# Shaping a nanobody against an EthD domain

How does a binder cover a surface where small nonpolar residues, methionines and charged groups lie side by side? This site on an EthD domain-containing protein from Branchiibius poses that problem across a helix, loop and strand: burying nonpolar surface helps, but burying unpaired polar groups carries a cost.

Target: MHRITVVYEQPTSVDEFEEHYANTHVDLVKSLPGLRRFTTSHPRGLGGEKTPYFVAELWFDDEAALNAALTSPQMAAAGKDAATLPADMTMYLAEVVEQ

Starting nanobody: QVQLQESGGGLVQAGGSLRLSCTTSGLRTRNYVISWFRQAPGEEREFVGAISLKGGKTDYADSVKGRFTISRDNAKNTFYLQMNSLKTEDTAVYYCAAQLEFFPFLRYEFFYWGQGTQVTVSS

Backbone model:
Amino acid sequence: MHRITVVYEQPTSVDEFEEHYANTHVDLVKSLPGLRRFTTSHPRGLGGEKTPYFVAELWFDDEAALNAALTSPQMAAAGKDAATLPADMTMYLAEVVEQ
Amino acid sequence: QVQLQESGGGLVQAGGSLRLSCTTSGLRTRNYVISWFRQAPGEEREFVGAISLKGGKTDYADSVKGRFTISRDNAKNTFYLQMNSLKTEDTAVYYCAAQLEFFPFLRYEFFYWGQGTQVTVSS
């Protein structure tokens, strides 16, 4: 499986972030072609001082499915919408290996 | 909402210099890359260069490397394109654009665009 991870830092407005994400952004992400699983979390730190505010994880069957999603118009729409969220973000791609 | 406005275009002789400005509003985070593009009459839009807001890293098209420099005025959300050693082939409408940093391969599909400013380089 392949995964996109989106890490959001503390928003400048928590209420705006949460309302927009839930009411608009979630549906845009759900429209991605080949999306198998979409999860979000509000992590808590385990003794570290640098805890992200919000993490989204998007799961795809393989690299080809991930690349097809990345180049899709639906990803374009989701990315443009993410730019309106009041939080700095970082994204990662990874092959997920079961241990 | 992200908005961009170019200014500083004009007529300049070959070998001369010109500085373009891109005034921005609505950049609420550091998640953007600010890019310059140009389009000559009858041609496709061409990438000129970009600056990342997070790290300040710059990137330039080969055709302008060493002649053009992108910089930022931290106080005013203004970005500059300094154009030196201008050539007649640099004649174009110049646009600034903003895109989310994590989509570099989709540079021209997901931009907020300015309206453009004309640069004319005479021989």
């Amino acid at each position: 499986m392949h995964r996109i991870t989106v890490v959001y830092e503390q928003p400048t407005s928590v209420d705006e972030f949460e309302e927009h994400y839930a009411n608009t952004h979630v549906d845009l992400v759900k429209s991605l072609p080949g999306l198998r699983r979409f999860t979000t979390s509000h992590p808590r730190g385990l003794g570290g001082e640098k805890t992200p505010y919000f993490v989204a994880e998007l799961w795809f069957d393989d690299e080809a499915a991930l690349n097809a999603a990345l180049t899709s118009p639906q990803m374009a729409a989701a990315g443009k919408d993410a730019a309106t969220l009041p939080a700095d973000m970082t994204m990662y791609l990874a092959e997920v290996v079961e241990q | 909402q992200v908005q961009l406005q170019e200014s500083g275009g004009g007529l300049v002789q070959a070998g001369g210099s010109l500085r373009l400005s891109c005034t921005t509003s609505g950049l609420r985070t550091r998640n953007y890359v600010i890019s310059w593009f140009r389009q000559a009459p009858g041609e496709e839009r061409e990438f000129v260069g970009a600056i990342s807001l997070k790290g300040g890293k710059t990137d330039y098209a080969d055709s302008v490397k060493g002649r053009f420099t992108i910089s930022r005025d931290n106080a005013k959300n203004t970005f500059y394109l300094q154009m030196n050693s201008l050539k007649t082939e640099d004649t174009a409408v110049y646009y600034c654009a903003a895109q989310l940093e994590f989509f570099p391969f989709l540079r021209y599909e997901f931009f907020y665009w300015g309206q453009g400013t004309q640069v004319t380089v005479s021989s």

Numbering is sequential along each chain, with no antibody scheme. All structures and outcomes here are computed, not measured. Each candidate is built from and compared with the current lead, initially the starting nanobody.

## T29R and L100S

The binder's T29 (CDR1) rests on target P86, A87 and D88, and its L100 (CDR3) on target G79 and A83. What happens when one grows and the other shrinks?

Result: The candidate is predicted to bind far worse and has no reliable pose. Either substitution could be responsible.

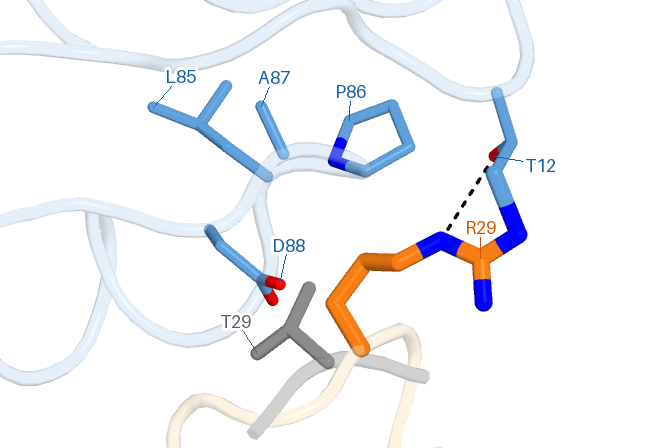
T29R near target P86, A87 and D88, with the old side chain gray, the new one orange and target residues blue. These views use one predicted model apiece and draw its polar contacts as dashes; only those that persist from model to model count as bonds in the text.

## F110S

F110 in CDR3 lies against target A76. Does that contact need a ring?

Result: Serine is predicted to improve binding and joins the current lead. It still touches A76, so a small residue apparently suffices. Binder R28 gains a backbone hydrogen bond with target A83 and contacts with T84 and P86, while binder T29 loses its packing on P86 through D88.

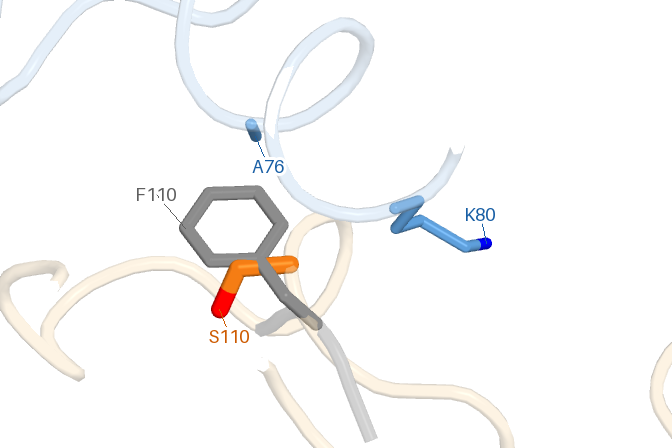
F110S beside target A76 and K80.

## N31S and F111A

N31 (CDR1) touches target D88 and M89 and hydrogen-bonds to the M89 backbone. The backbone of F111 (CDR3) bonds to target K80. How do smaller residues fare?

Result: The pair is predicted to be advantageous, and both are carried forward. S31 keeps the M89 bond, while A111 only grazes K80. Neither can be credited separately.

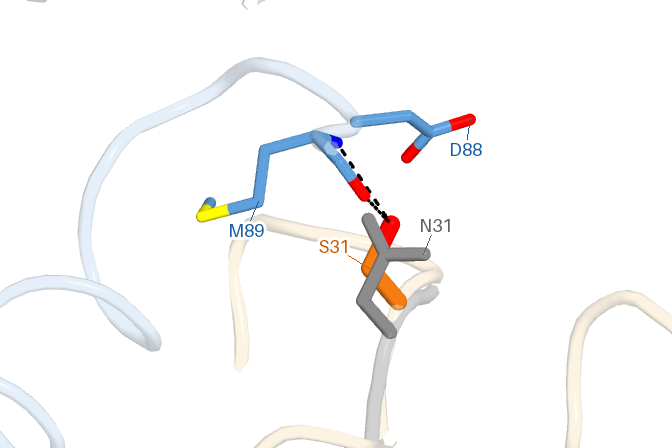
N31S beside target D88 and M89.

## F103W and Y112R

In CDR3, F103 covers target M75 and A76, while Y112 lies along target K80 and bonds to its backbone. What do a larger ring and a positive charge bring?

Result: Together they are predicted to be severely damaging. W103 makes no consistent target contact, and R112 retains only the hydrogen bond. Lost packing at either position may contribute.

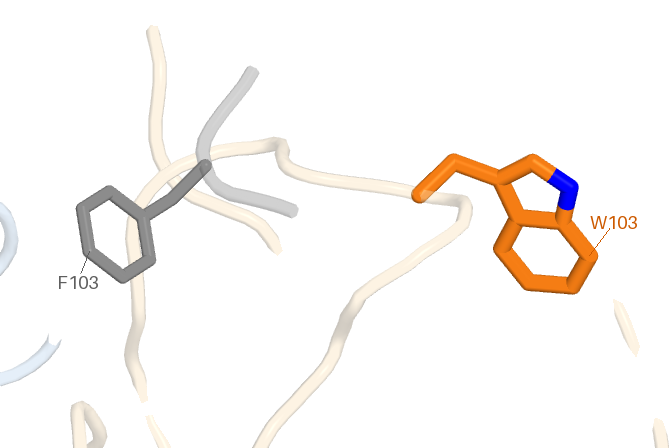
F103W, with the old binder overlaid on the new pose and no target residue near enough to draw.

## R30W and P104K

R30 (CDR1) packs against target D88, forming a salt bridge and a backbone hydrogen bond. P104 (CDR3) touches target L70. Can tryptophan and lysine take over?

Result: This candidate is predicted to bind worse. W30 keeps the packing and backbone bond but cannot form the salt bridge, and K104 loses L70. Either loss could matter.

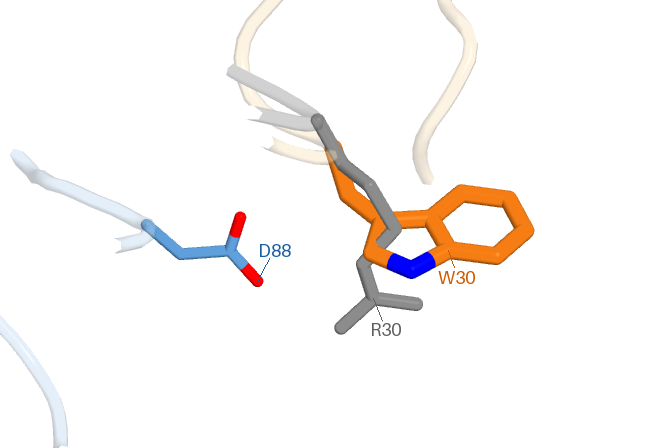
R30W beside target D88.

## R30G

What if binder R30, the partner of target D88, loses its side chain altogether?

Result: The substitution is predicted to impair binding. Only the backbone bond to D88 survives. Glycine and tryptophan both forfeit the salt bridge, suggesting that the charge pair is valuable.

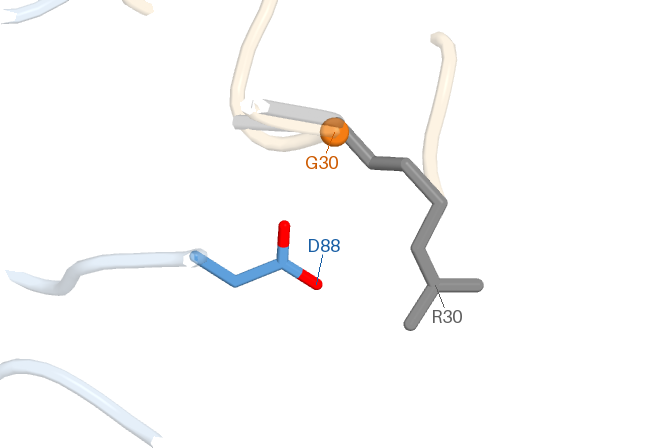
R30G beside target D88.

## Y112Q

Can glutamine stand in for binder Y112 against target K80?

Result: Glutamine is predicted to be deleterious, although both the packing and the hydrogen bond persist. A flat ring may cover lysine's hydrocarbon chain better than a flexible amide does.

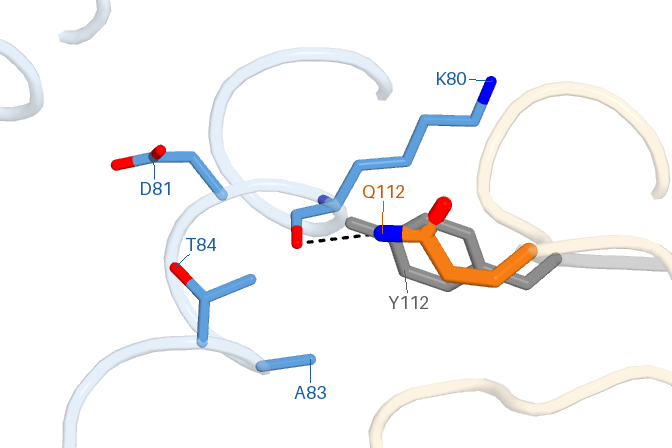
Y112Q near target K80, D81, A83 and T84.

## L27R

L27 in CDR1 only brushes target A83. How does arginine fare at this edge?

Result: The prediction is for much worse binding. R27 has no lasting target contact, and neighboring R28 loses its hold on target A83 and L85. Leucine may support the shape of CDR1.

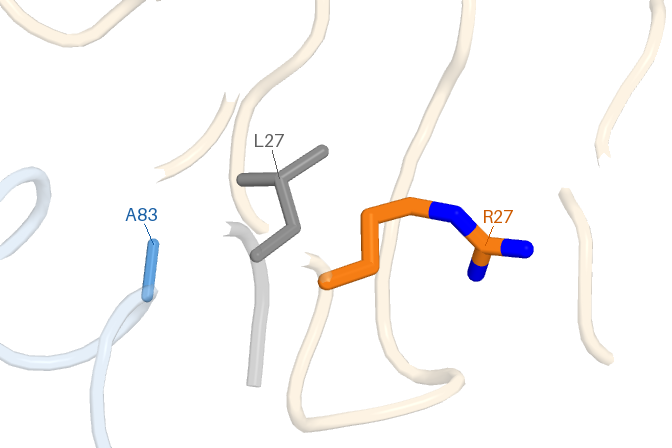
L27R near target A83.

## F102Y

F102 in CDR3 sits on target strand residues M89 and T90. What does an added hydroxyl do?

Result: Tyrosine is predicted to be neutral, so the current lead keeps phenylalanine. The ring now contacts target M91, suggesting that either aromatic can find a seat on this strand.

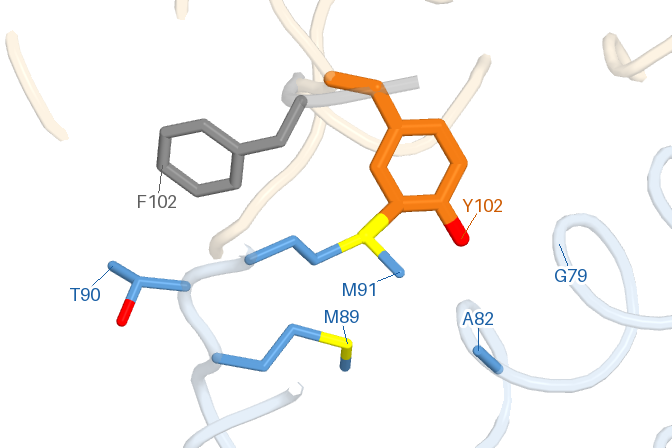
F102Y near target M89, T90 and M91.

## L100R

Binder L100 now touches target G79, A83 and M89. How does a long, positive side chain suit them?

Result: Arginine is predicted to be highly damaging, and no dependable pose emerges. This nonpolar patch probably cannot compensate for burying a charge.

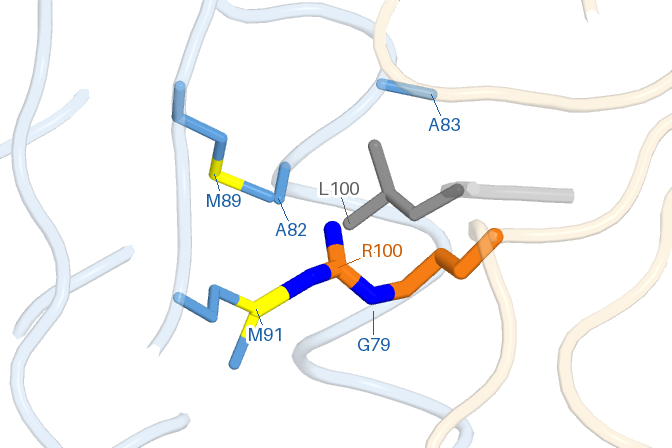
L100R near target G79, A83 and M89.

## Y112R

Binder Y112 both packs on and bonds to target K80. What does arginine do here on its own?

Result: It is predicted to impair binding greatly. R112 touches K80 but loses the hydrogen bond, and like charges may repel. This substitution could account for the earlier F103W and Y112R outcome, leaving tryptophan's effect unknown.

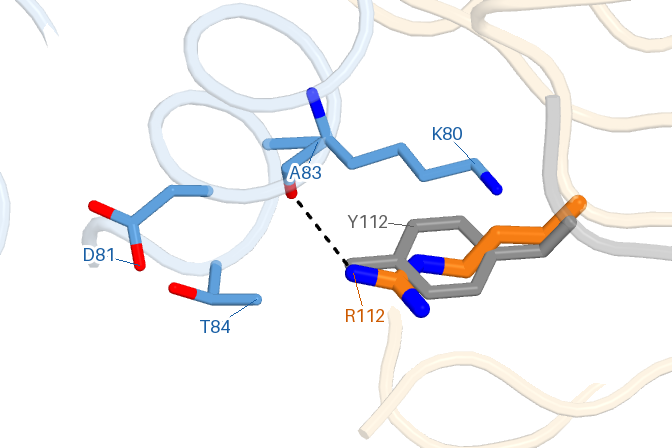
Y112R near target K80, D81, A83 and T84.

## L100D

Would a short, negative residue suit binder L100's place against target G79, A83 and M89?

Result: Aspartate is predicted to bind far worse, again without a reliable pose. Both charges fare badly, as did the candidate containing serine, which points to a need for hydrophobic packing.

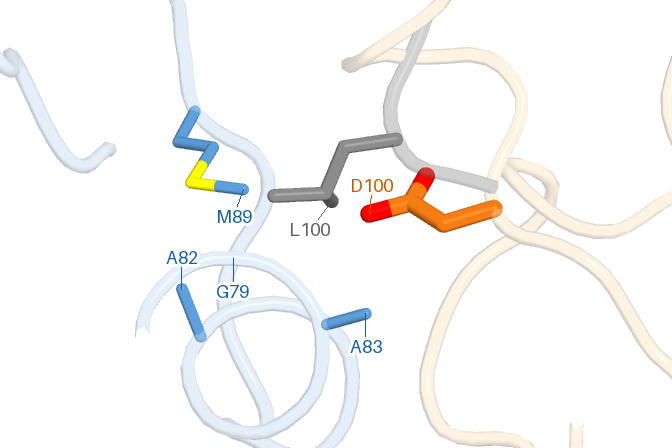
L100D near target G79, A83 and M89.

## T29I

In the current lead, binder T29 touches target A83 and M89 and hydrogen-bonds to D88 and the A87 backbone. Can isoleucine, similarly branched but nonpolar, replace it?

Result: The substitution is predicted to be strongly deleterious, leaving the pose unresolved. Threonine's hydroxyl, its compact size or both probably matter.

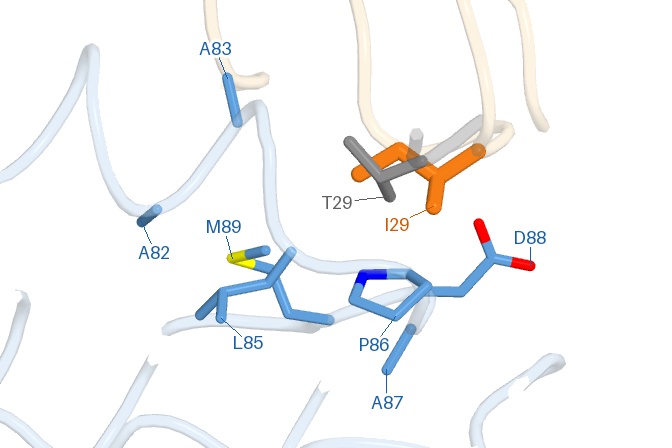
T29I near target A83, A87, D88 and M89.

## Y112S

Serine keeps a hydroxyl but drops the ring that binder Y112 lays on target K80. What follows?

Result: Binding is predicted to be worse. S112 scarcely reaches K80, although binder E109 gains a backbone bond to it. All the replacements tried here lack a ring, supporting a preference for aromatic packing.

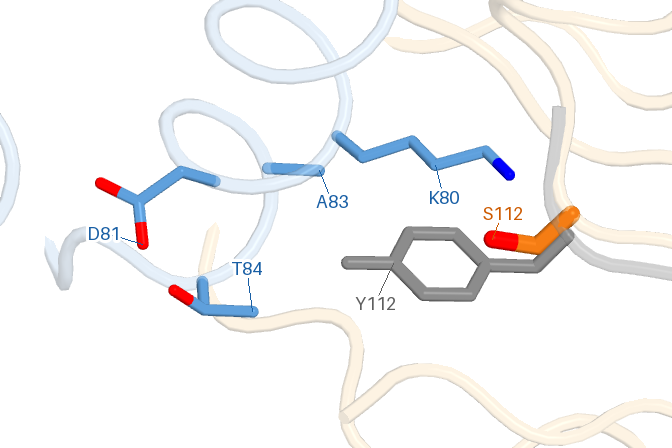
Y112S near target K80, D81, A83 and T84.

## T29Y

Binder T29 hydrogen-bonds to target A87 and D88. Can tyrosine's hydroxyl do the same?

Result: Tyrosine is predicted to be very damaging. It touches both residues without bonding, and binder R28 loses target A83, T84 and L85. As with isoleucine, the position seems to need something small and polar.

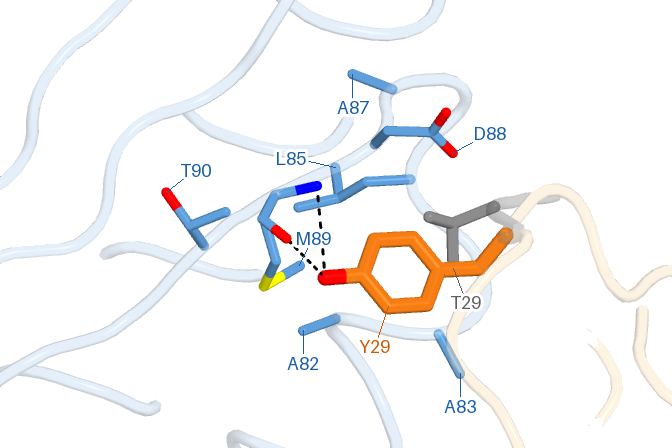
T29Y near target A83, A87, D88 and M89.

## Y108E

Y108 in CDR3 makes no sustained target contact. What does a negative charge do there?

Result: Glutamate is predicted to be beneficial and enters the current lead, though it makes no sustained contact either. Binder T29 gains backbone bonds with target A83 and L85 while losing its D88 bond, and binder F105 replaces F103 on target M75. The effect appears indirect, and the contacts do not reveal its cause.

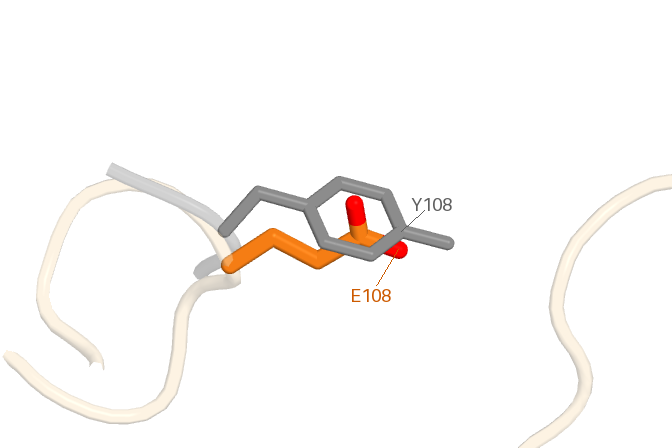
Y108E, with no target residue near enough to draw.

## What this target wants

The best design carries N31S, Y108E, F110S and F111A. It is predicted to bind far better than the start, with a confidently modelled interface.

Final nanobody: QVQLQESGGGLVQAGGSLRLSCTTSGLRTRSYVISWFRQAPGEEREFVGAISLKGGKTDYADSVKGRFTISRDNAKNTFYLQMNSLKTEDTAVYYCAAQLEFFPFLREESAYWGQGTQVTVSS

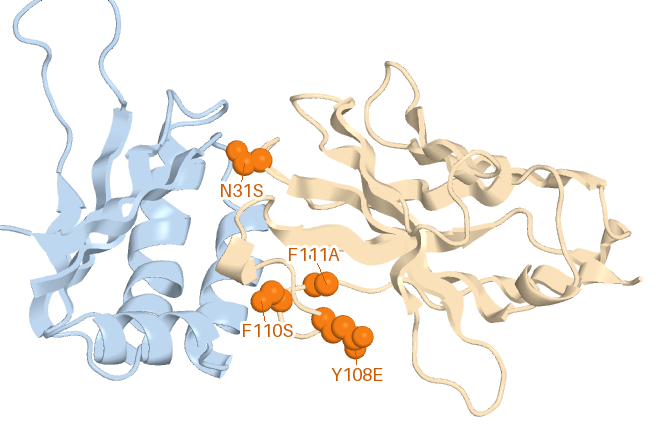
The final complex, with the target pale blue, the binder pale orange and side chains that differ from the start as orange spheres.

In CDR1, the predictions favor hydrogen bonds along target A83 through M89: compact, polar T29, positive R30 against target D88, and S31 at the M89 backbone. R28 adds a salt bridge to target E16, and L27 seems to support the loop.

In CDR3, they favor hydrophobic L100 against target G79, A82, A83 and M89, phenylalanine or tyrosine at 102 on the strand, and aromatic Y112 along target K80. Serine suits 110 and glutamate suits 108. P104, F105 and R107 extend the interface to target L70 through S72 and M75, though none was varied alone.

The predictions argue against charge at binder position 100, larger residues at 29, arginine at 27 or 112, and losing either the R30 salt bridge or the Y112 ring.